Substitutions in a minibinder modelled against the flagellar export chaperone FlgN

An aspartate set among aliphatic side chains marked the helical site examined on the target, the flagellar export chaperone FlgN from Pseudoalteromonas. Binding was never measured, and all structures and effects described here came from computational prediction.

Target sequence: MADQTALCLQKLSQQATQLESLLEVLDKELDTLASKSGDGLKDLARTKLTLVNAVQKLDKEIATFGDETLNSSEVASKIASIRKQLELCQHKNEVNAQAARQAQLSVQQMKEILIGTPTSVTYDQGGSVRTSDSGLVRNIKA

Starting binder, 83 residues: NNDDDSSFFFGILFGLISGLILQSPAIILLYLMFIIQKLQEAKENGEDTEEAEEEIEELKEIFGEEEVEELLEEAKKELEKAQ

The predicted pose of the binder on its target:
Amino acid sequence: MADQTALCLQKLSQQATQLESLLEVLDKELDTLASKSGDGLKDLARTKLTLVNAVQKLDKEIATFGDETLNSSEVASKIASIRKQLELCQHKNEVNAQAARQAQLSVQQMKEILIGTPTSVTYDQGGSVRTSDSGLVRNIKA
Amino acid sequence: NNDDDSSFFFGILFGLISGLILQSPAIILLYLMFIIQKLQEAKENGEDTEEAEEEIEELKEIFGEEEVEELLEEAKKELEKAQ
Repeated sequence: MADQTALCLQKLSQQATQLESLLEVLDKELDTLASKSGDGLKDLARTKLTLVNAVQKLDKEIATFGDETLNSSEVASKIASIRKQLELCQHKNEVNAQAARQAQLSVQQMKEILIGTPTSVTYDQGGSVRTSDSGLVRNIKA
Repeated sequence: NNDDDSSFFFGILFGLISGLILQSPAIILLYLMFIIQKLQEAKENGEDTEEAEEEIEELKEIFGEEEVEELLEEAKKELEKAQ
């Protein structure tokens, strides 16, 4: 009977379905990061965590099959397909991490524009101003 | 090498999935910066801040209270640098 091969393929199919859902969440996460609103980010984060945990659980279950099953032609082909899905998930996650860092810079930059020129944020420039207090080079200011 | 060959499927997937789980401090920090921005705008407009405070508590449920509190302090510092 091929019960072990069929069971393994069923778990691999479940894992592939979870990875497709994860790819969708990662795409939505990027769209949300690009919108700069933050709405829905926590729900996406919760769903992402749930999917990653489900994929990990299936991975541990699949690892319990014997080498005869895991090396069969059908199972090996499916594992290769799943490895490509995981690589794509990793790539999208790296893109989203980069997008988050860019969004952080954009938030900081917008706040600087709204508040105006920082007048005493940097001591090097403020040091010139302070020397006017102690009788010094006042006009180093650009 | 024989350990890798015997468990090639497990090793590859487990390593990638573990990396995926551990990668999101930048995203959490951004979430917190957005929430702090909402909180500041609500205060400036005389609006209720309860929604923003609830979002912080929900993030603590998702990511853990201690980690969110540490990143919240970092987010406040990042936003203060822009002043």

Each step modified the best design so far, called the parent. Substitutions refer to the binder, and the partners they touched belong to the target.

Step 1 made E44R in the binder's second helix, where Glu44 had no lasting contact. Predicted binding was essentially unchanged, and the parent was retained. Arg44 also found no steady partner, which probably left its charge with little influence.

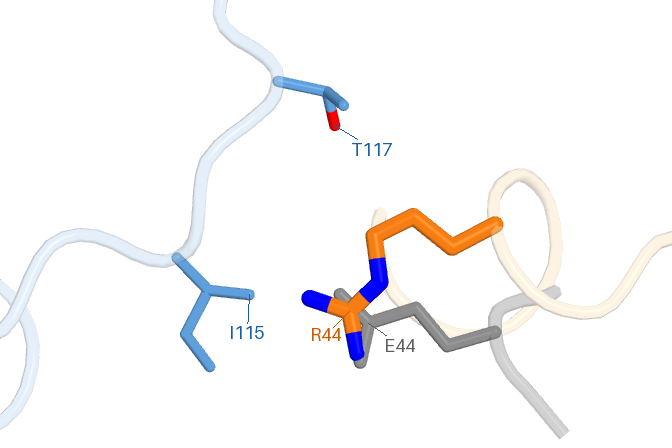
E44R near target Ile115 and Thr117, with the old side chain gray, the new one orange and target residues blue. These views use one predicted model apiece and draw its polar contacts as dashes; the text follows the consensus of the predictions, so the two can differ.

Step 2 combined F9M, at a disengaged loop position, with L30M in the second helix, where Leu30 lay against target Ala100, Ala103 and Gln104. The modelled interaction stayed level, and neither substitution was kept. Met9 remained free, while Met30 retained Ala103 and Gln104, apparently an adequate hydrophobic replacement.

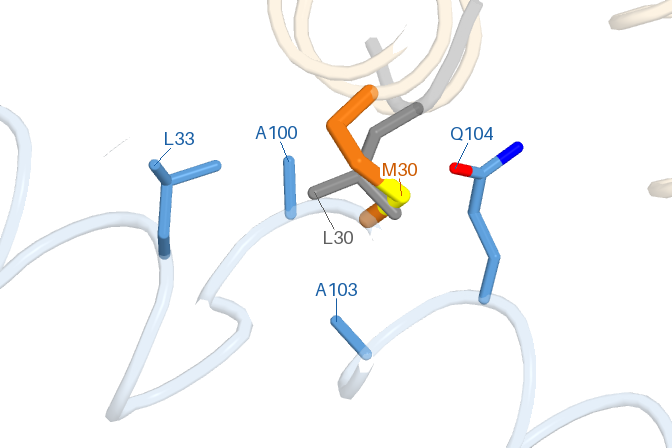
L30M with target Leu33, Ala100, Ala103 and Gln104.

Step 3 introduced L59A in the third helix, at a leucine with no stable target contact. This brought a predicted gain and was carried forward. Ala59 had no steady partner either, but binder Gln23 now hydrogen-bonded to target Lys48 and the Ala45 backbone, and binder Ser24 met Ala97. The smaller side chain may have let the helices settle differently.

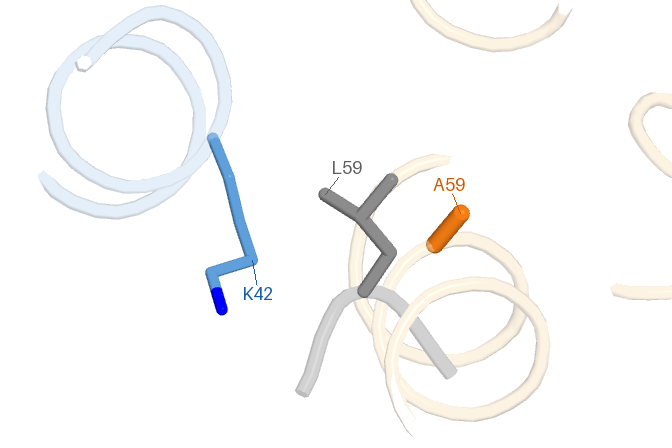
L59A near target Lys42.

Step 4 made Q23T, S24I, E44R and N45K in the second helix. Gln23 and Ser24 held the contacts just described, while Glu44 and Asn45 were unengaged. The variant was predicted to bind better and became the parent. In a shifted pose, Thr23 hydrogen-bonded to target Asn93, and Ile24 rested against Lys48 and Leu49, whose aliphatic carbons plausibly suited it. Arg44 and Lys45 lacked steady partners, though no single substitution could be credited.

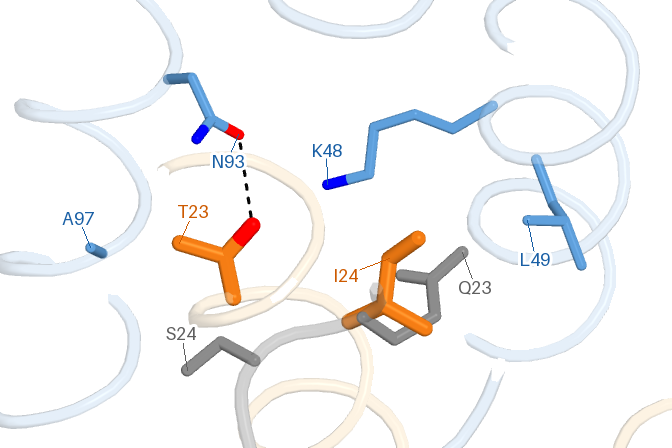
Q23T and S24I with target Lys48, Leu49, Asn93 and Ala97, the old binder overlaid on the new pose.

Step 5 paired F9L with F34Y. Phe9 by then touched target Asp59, Ile79, Ile82 and Leu86, while Phe34, in the second helix, met Val107 and the loop from Lys36 to Gly38. The modelled interaction got stronger, and both were kept. The pose moved again and Leu9 disengaged. Tyr34 preserved the ring's contacts, reached Leu41 and hydrogen-bonded to the Lys36 backbone. Loops often leave backbone groups available to a hydroxyl, a possible reason for the pair's advantage.

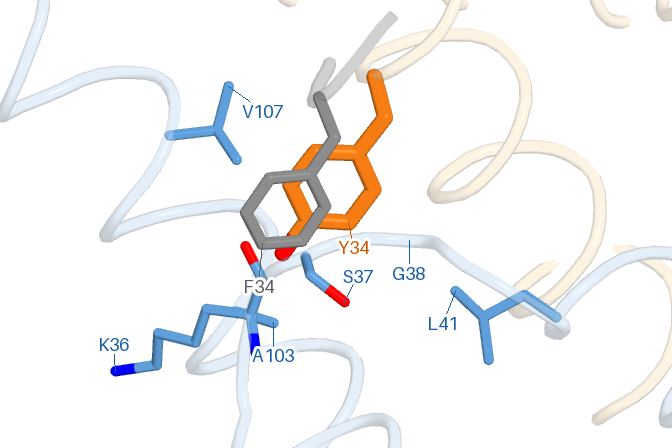
F34Y with target Lys36, Ser37, Gly38, Leu41 and Val107.

Step 6 made L16F and I17V early in the second helix. Leu16 had contacted target Leu86 and Glu87, and Ile17 had contacted Val55, Gln56, Asp59 and Leu86. The result was a predicted loss, and the pair was dropped. The binder repositioned, with Phe16 against Leu22, Cys89 and Gln90 and Val17 against Val52 and Gln56. Both had left Leu86, suggesting that the original shapes fitted this patch better.

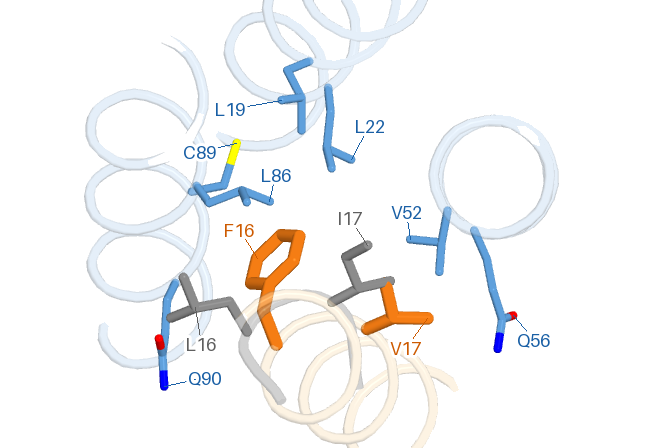
L16F and I17V with target Leu22, Val52, Gln56, Leu86, Cys89 and Gln90.

Step 7 combined E58K and Q83R. Glu58, in the third helix, formed a salt bridge with target Lys42, and the terminal Gln83 grazed Glu112. The pair was expected to hurt binding and was discarded. Lys58 still touched Lys42 without the bridge, and Arg83 approached Lys111, so repulsion between positive charges probably contributed.

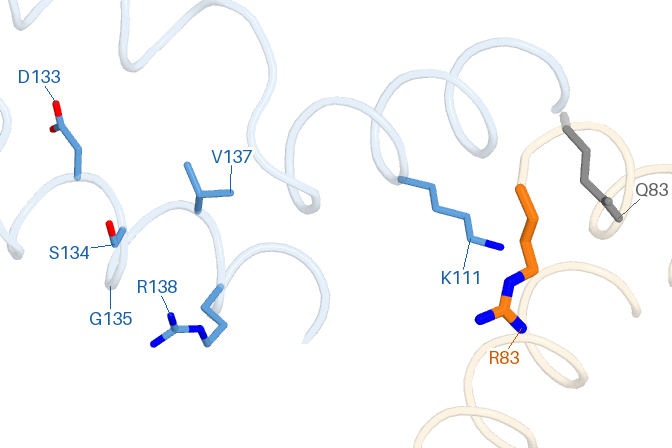
Q83R with target Lys111, Asp133 and Arg138.

Step 8 introduced L29H and K43I in the second helix, where Leu29 brushed target Gln104 and Lys43 had no regular partner. This variant was predicted to bind worse and was set aside. His29 hydrogen-bonded to Gln104 and touched Leu136, while the binder's fourth helix exchanged a backbone hydrogen bond to Gln108 for one to Lys111. These contacts did not explain the decline.

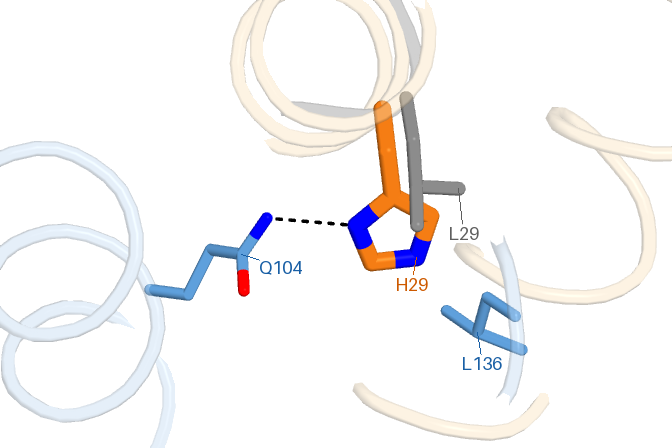
L29H with target Gln104 and Leu136.

Step 9 made G11V, I12Y, I17Q and A59Q. In the binder loop, Gly11 skimmed target Asp59, Lys60 and Ala63, while Ile12 touched Ile79 and made a backbone hydrogen bond to Asp59. Ile17 occupied the patch around Val55 and Leu86, and binder Ala59 just reached Lys42. A large predicted loss followed, and the parent stood. The variant could not be placed reliably, so its contacts were unknown. Crowding in the loop or burial of a polar glutamine might have been responsible.

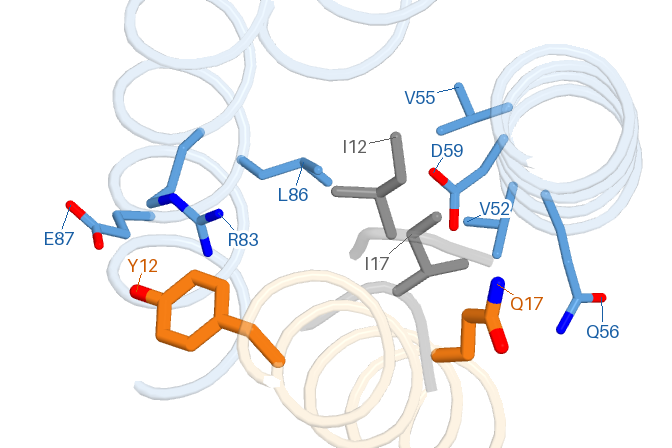
I12Y and I17Q overlaid on the parent's pose, with target Val55, Gln56, Asp59, Arg83 and Leu86.

Step 10 paired Y31F and Q37V in the second helix. Tyr31 lay against target Leu41 and Lys42, and Gln37 against Val107 and Lys111. Together they were predicted to boost binding, and both were adopted. Phe31 kept the same partners, Val37 contacted Met110 and Lys111, and binder Tyr34 also reached Met110. Better nonpolar coverage of that methionine was a plausible cause, although the substitutions were not tested separately.

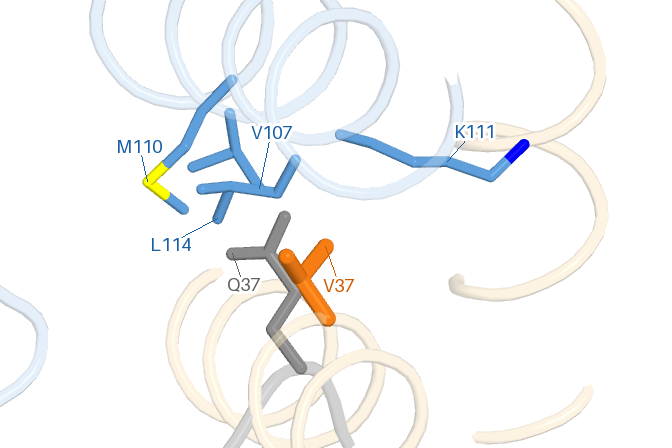
Q37V with target Val107, Met110, Lys111 and Leu114.

Step 11 made A26E, at a second-helix alanine in slight contact with target Gln104. The predicted effect was neutral, and alanine stayed. Glu26 formed a salt bridge with Arg101, whose benefit may have been offset by the cost of removing water from the charges.

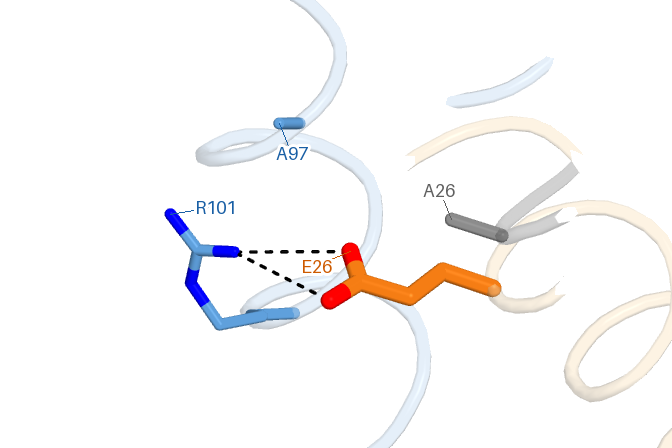
A26E with target Ala97 and Arg101.

Step 12 combined I12Q, F31L, Y34F and F63H. Ile12 then nestled among target Ile62, Ala63, Leu70 and Ile79, Phe31 covered Leu41 and Lys42, and Tyr34 bonded to the Lys36 backbone. Phe63, in the third helix, met Ala45, Arg46 and Leu49. The modelled interaction got much weaker, and none was kept. Gln12 merely grazed Arg83 and lost the backbone bond to Asp59, Leu31 left Leu41, Phe34 lacked the hydrogen bond, and His63 retained only Ala45. Several anchors had probably loosened together.

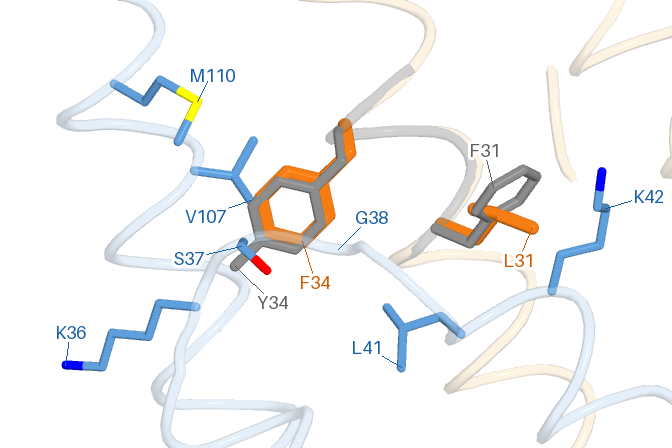
Y34F and F31L with target Lys36, Leu41, Lys42, Val107 and Met110.

Step 13 made I17L, L29S, Y34E and R44I. Ile17 sat in its patch beside target Asp59, and Tyr34 spanned the Lys36 loop, Leu41, Val107 and Met110. Leu29 lightly touched Gln104, as Arg44 did Leu114 and Ile115. The variant was predicted to bind far worse and was rejected. Leu17 lost Asp59, Ser29 stayed marginal, Ile44 met Ile115, and Glu34 kept only Val107. Exchanging a well-packed ring for a charge was the likeliest cause, though it was not isolated.

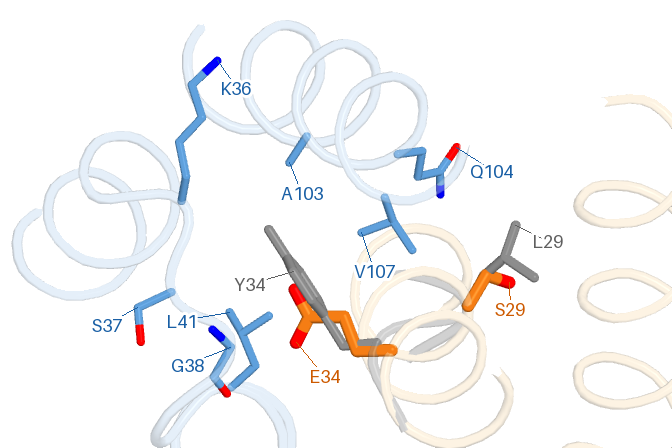
Y34E and L29S with target Lys36, Leu41, Gln104 and Val107.

Step 14 introduced L9F, L16F, I27V and E74K. Leu9 brushed target Lys60, Leu16 touched Leu86 and Glu87, and Ile27 contacted Glu29, Leu33 and Leu41. Glu74, in the fourth helix, was unengaged. The set was predicted to diminish binding and was dropped. Phe9 reached Ile79, Ile82 and Leu86, and Phe16 met Leu22, Leu86, Cys89 and Gln90, but Val27 kept only Leu41 and Lys74 stayed free. As in step 6, Phe16 came with a shortened isoleucine, so either added bulk or lost packing could have mattered.

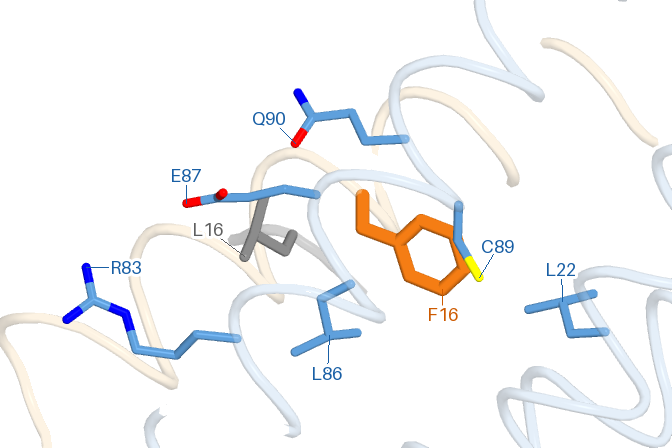
L16F with target Leu22, Leu86, Glu87, Cys89 and Gln90.

Step 15 made S6N in the first helix, where Ser6 had no persistent contact. Predicted binding held steady, and the parent remained. Asn6 likewise lay outside the interface, which probably explained the tolerance.

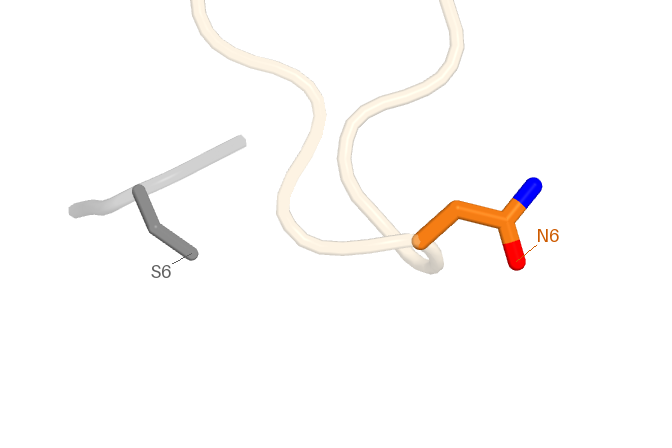
S6N, with the old binder overlaid on the new pose and no target residue near enough to draw.

Step 16 combined L13E, E55N, E58A and F63W. The loop residue Leu13 touched target Arg83 and Leu86 and made a backbone hydrogen bond to Asp59. Glu55 and Glu58 formed salt bridges with Lys42, and Phe63 covered Ala45, Arg46 and Leu49. The combination was expected to hurt binding and was not kept. Glu13 retained only Leu86 and the bridges to Lys42 disappeared, while Trp63 kept the old ring's partners. Lost charge pairing and a looser loop were plausible causes.

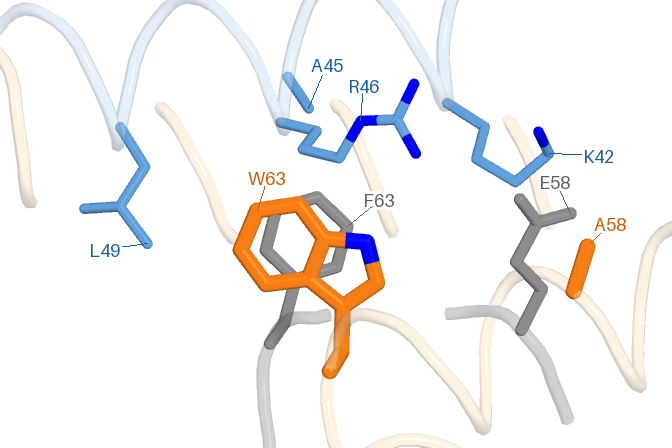
F63W and E58A with target Lys42, Ala45, Arg46 and Leu49.

The best design arose in step 10 and carried F9L, Q23T, S24I, Y31F, F34Y, Q37V, E44R, N45K and L59A. It was predicted to bind far better than the starting binder, through a confidently modelled interface.

Final binder: NNDDDSSFLFGILFGLISGLILTIPAIILLFLMYIIVKLQEAKRKGEDTEEAEEEIEEAKEIFGEEEVEELLEEAKKELEKAQ

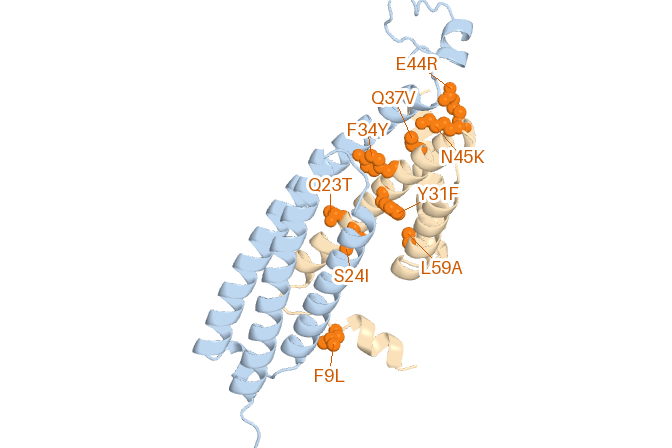
The final complex, with the target pale blue, the binder pale orange and side chains that differ from the start as orange spheres.

Overall, the predictions favored a long hydrophobic face with a few well-placed polar groups. Aliphatic residues at binder positions 12, 13, 16, 17 and 20 covered the target surface around Val52, Val55, Ile79 and Leu86, while the loop backbone bonded to target Asp59. Binder Ile24, Ile27, Leu30, Phe31 and Phe63 continued the packing around target Leu41 and Leu49. The preferred design also placed threonine at position 23 for target Asn93, tyrosine at 34 for the Lys36 loop, valine at 37 for Met110, and glutamates at 55 and 58 for Lys42.

The predictions disfavored polar replacements at binder positions 12, 13 and 17, phenylalanine at 16, loss of the tyrosine at 34, and positive charges facing target Lys42 or Lys111. These preferences were inferred from combined substitutions, and a new hydrogen bond or salt bridge did not by itself ensure a predicted gain.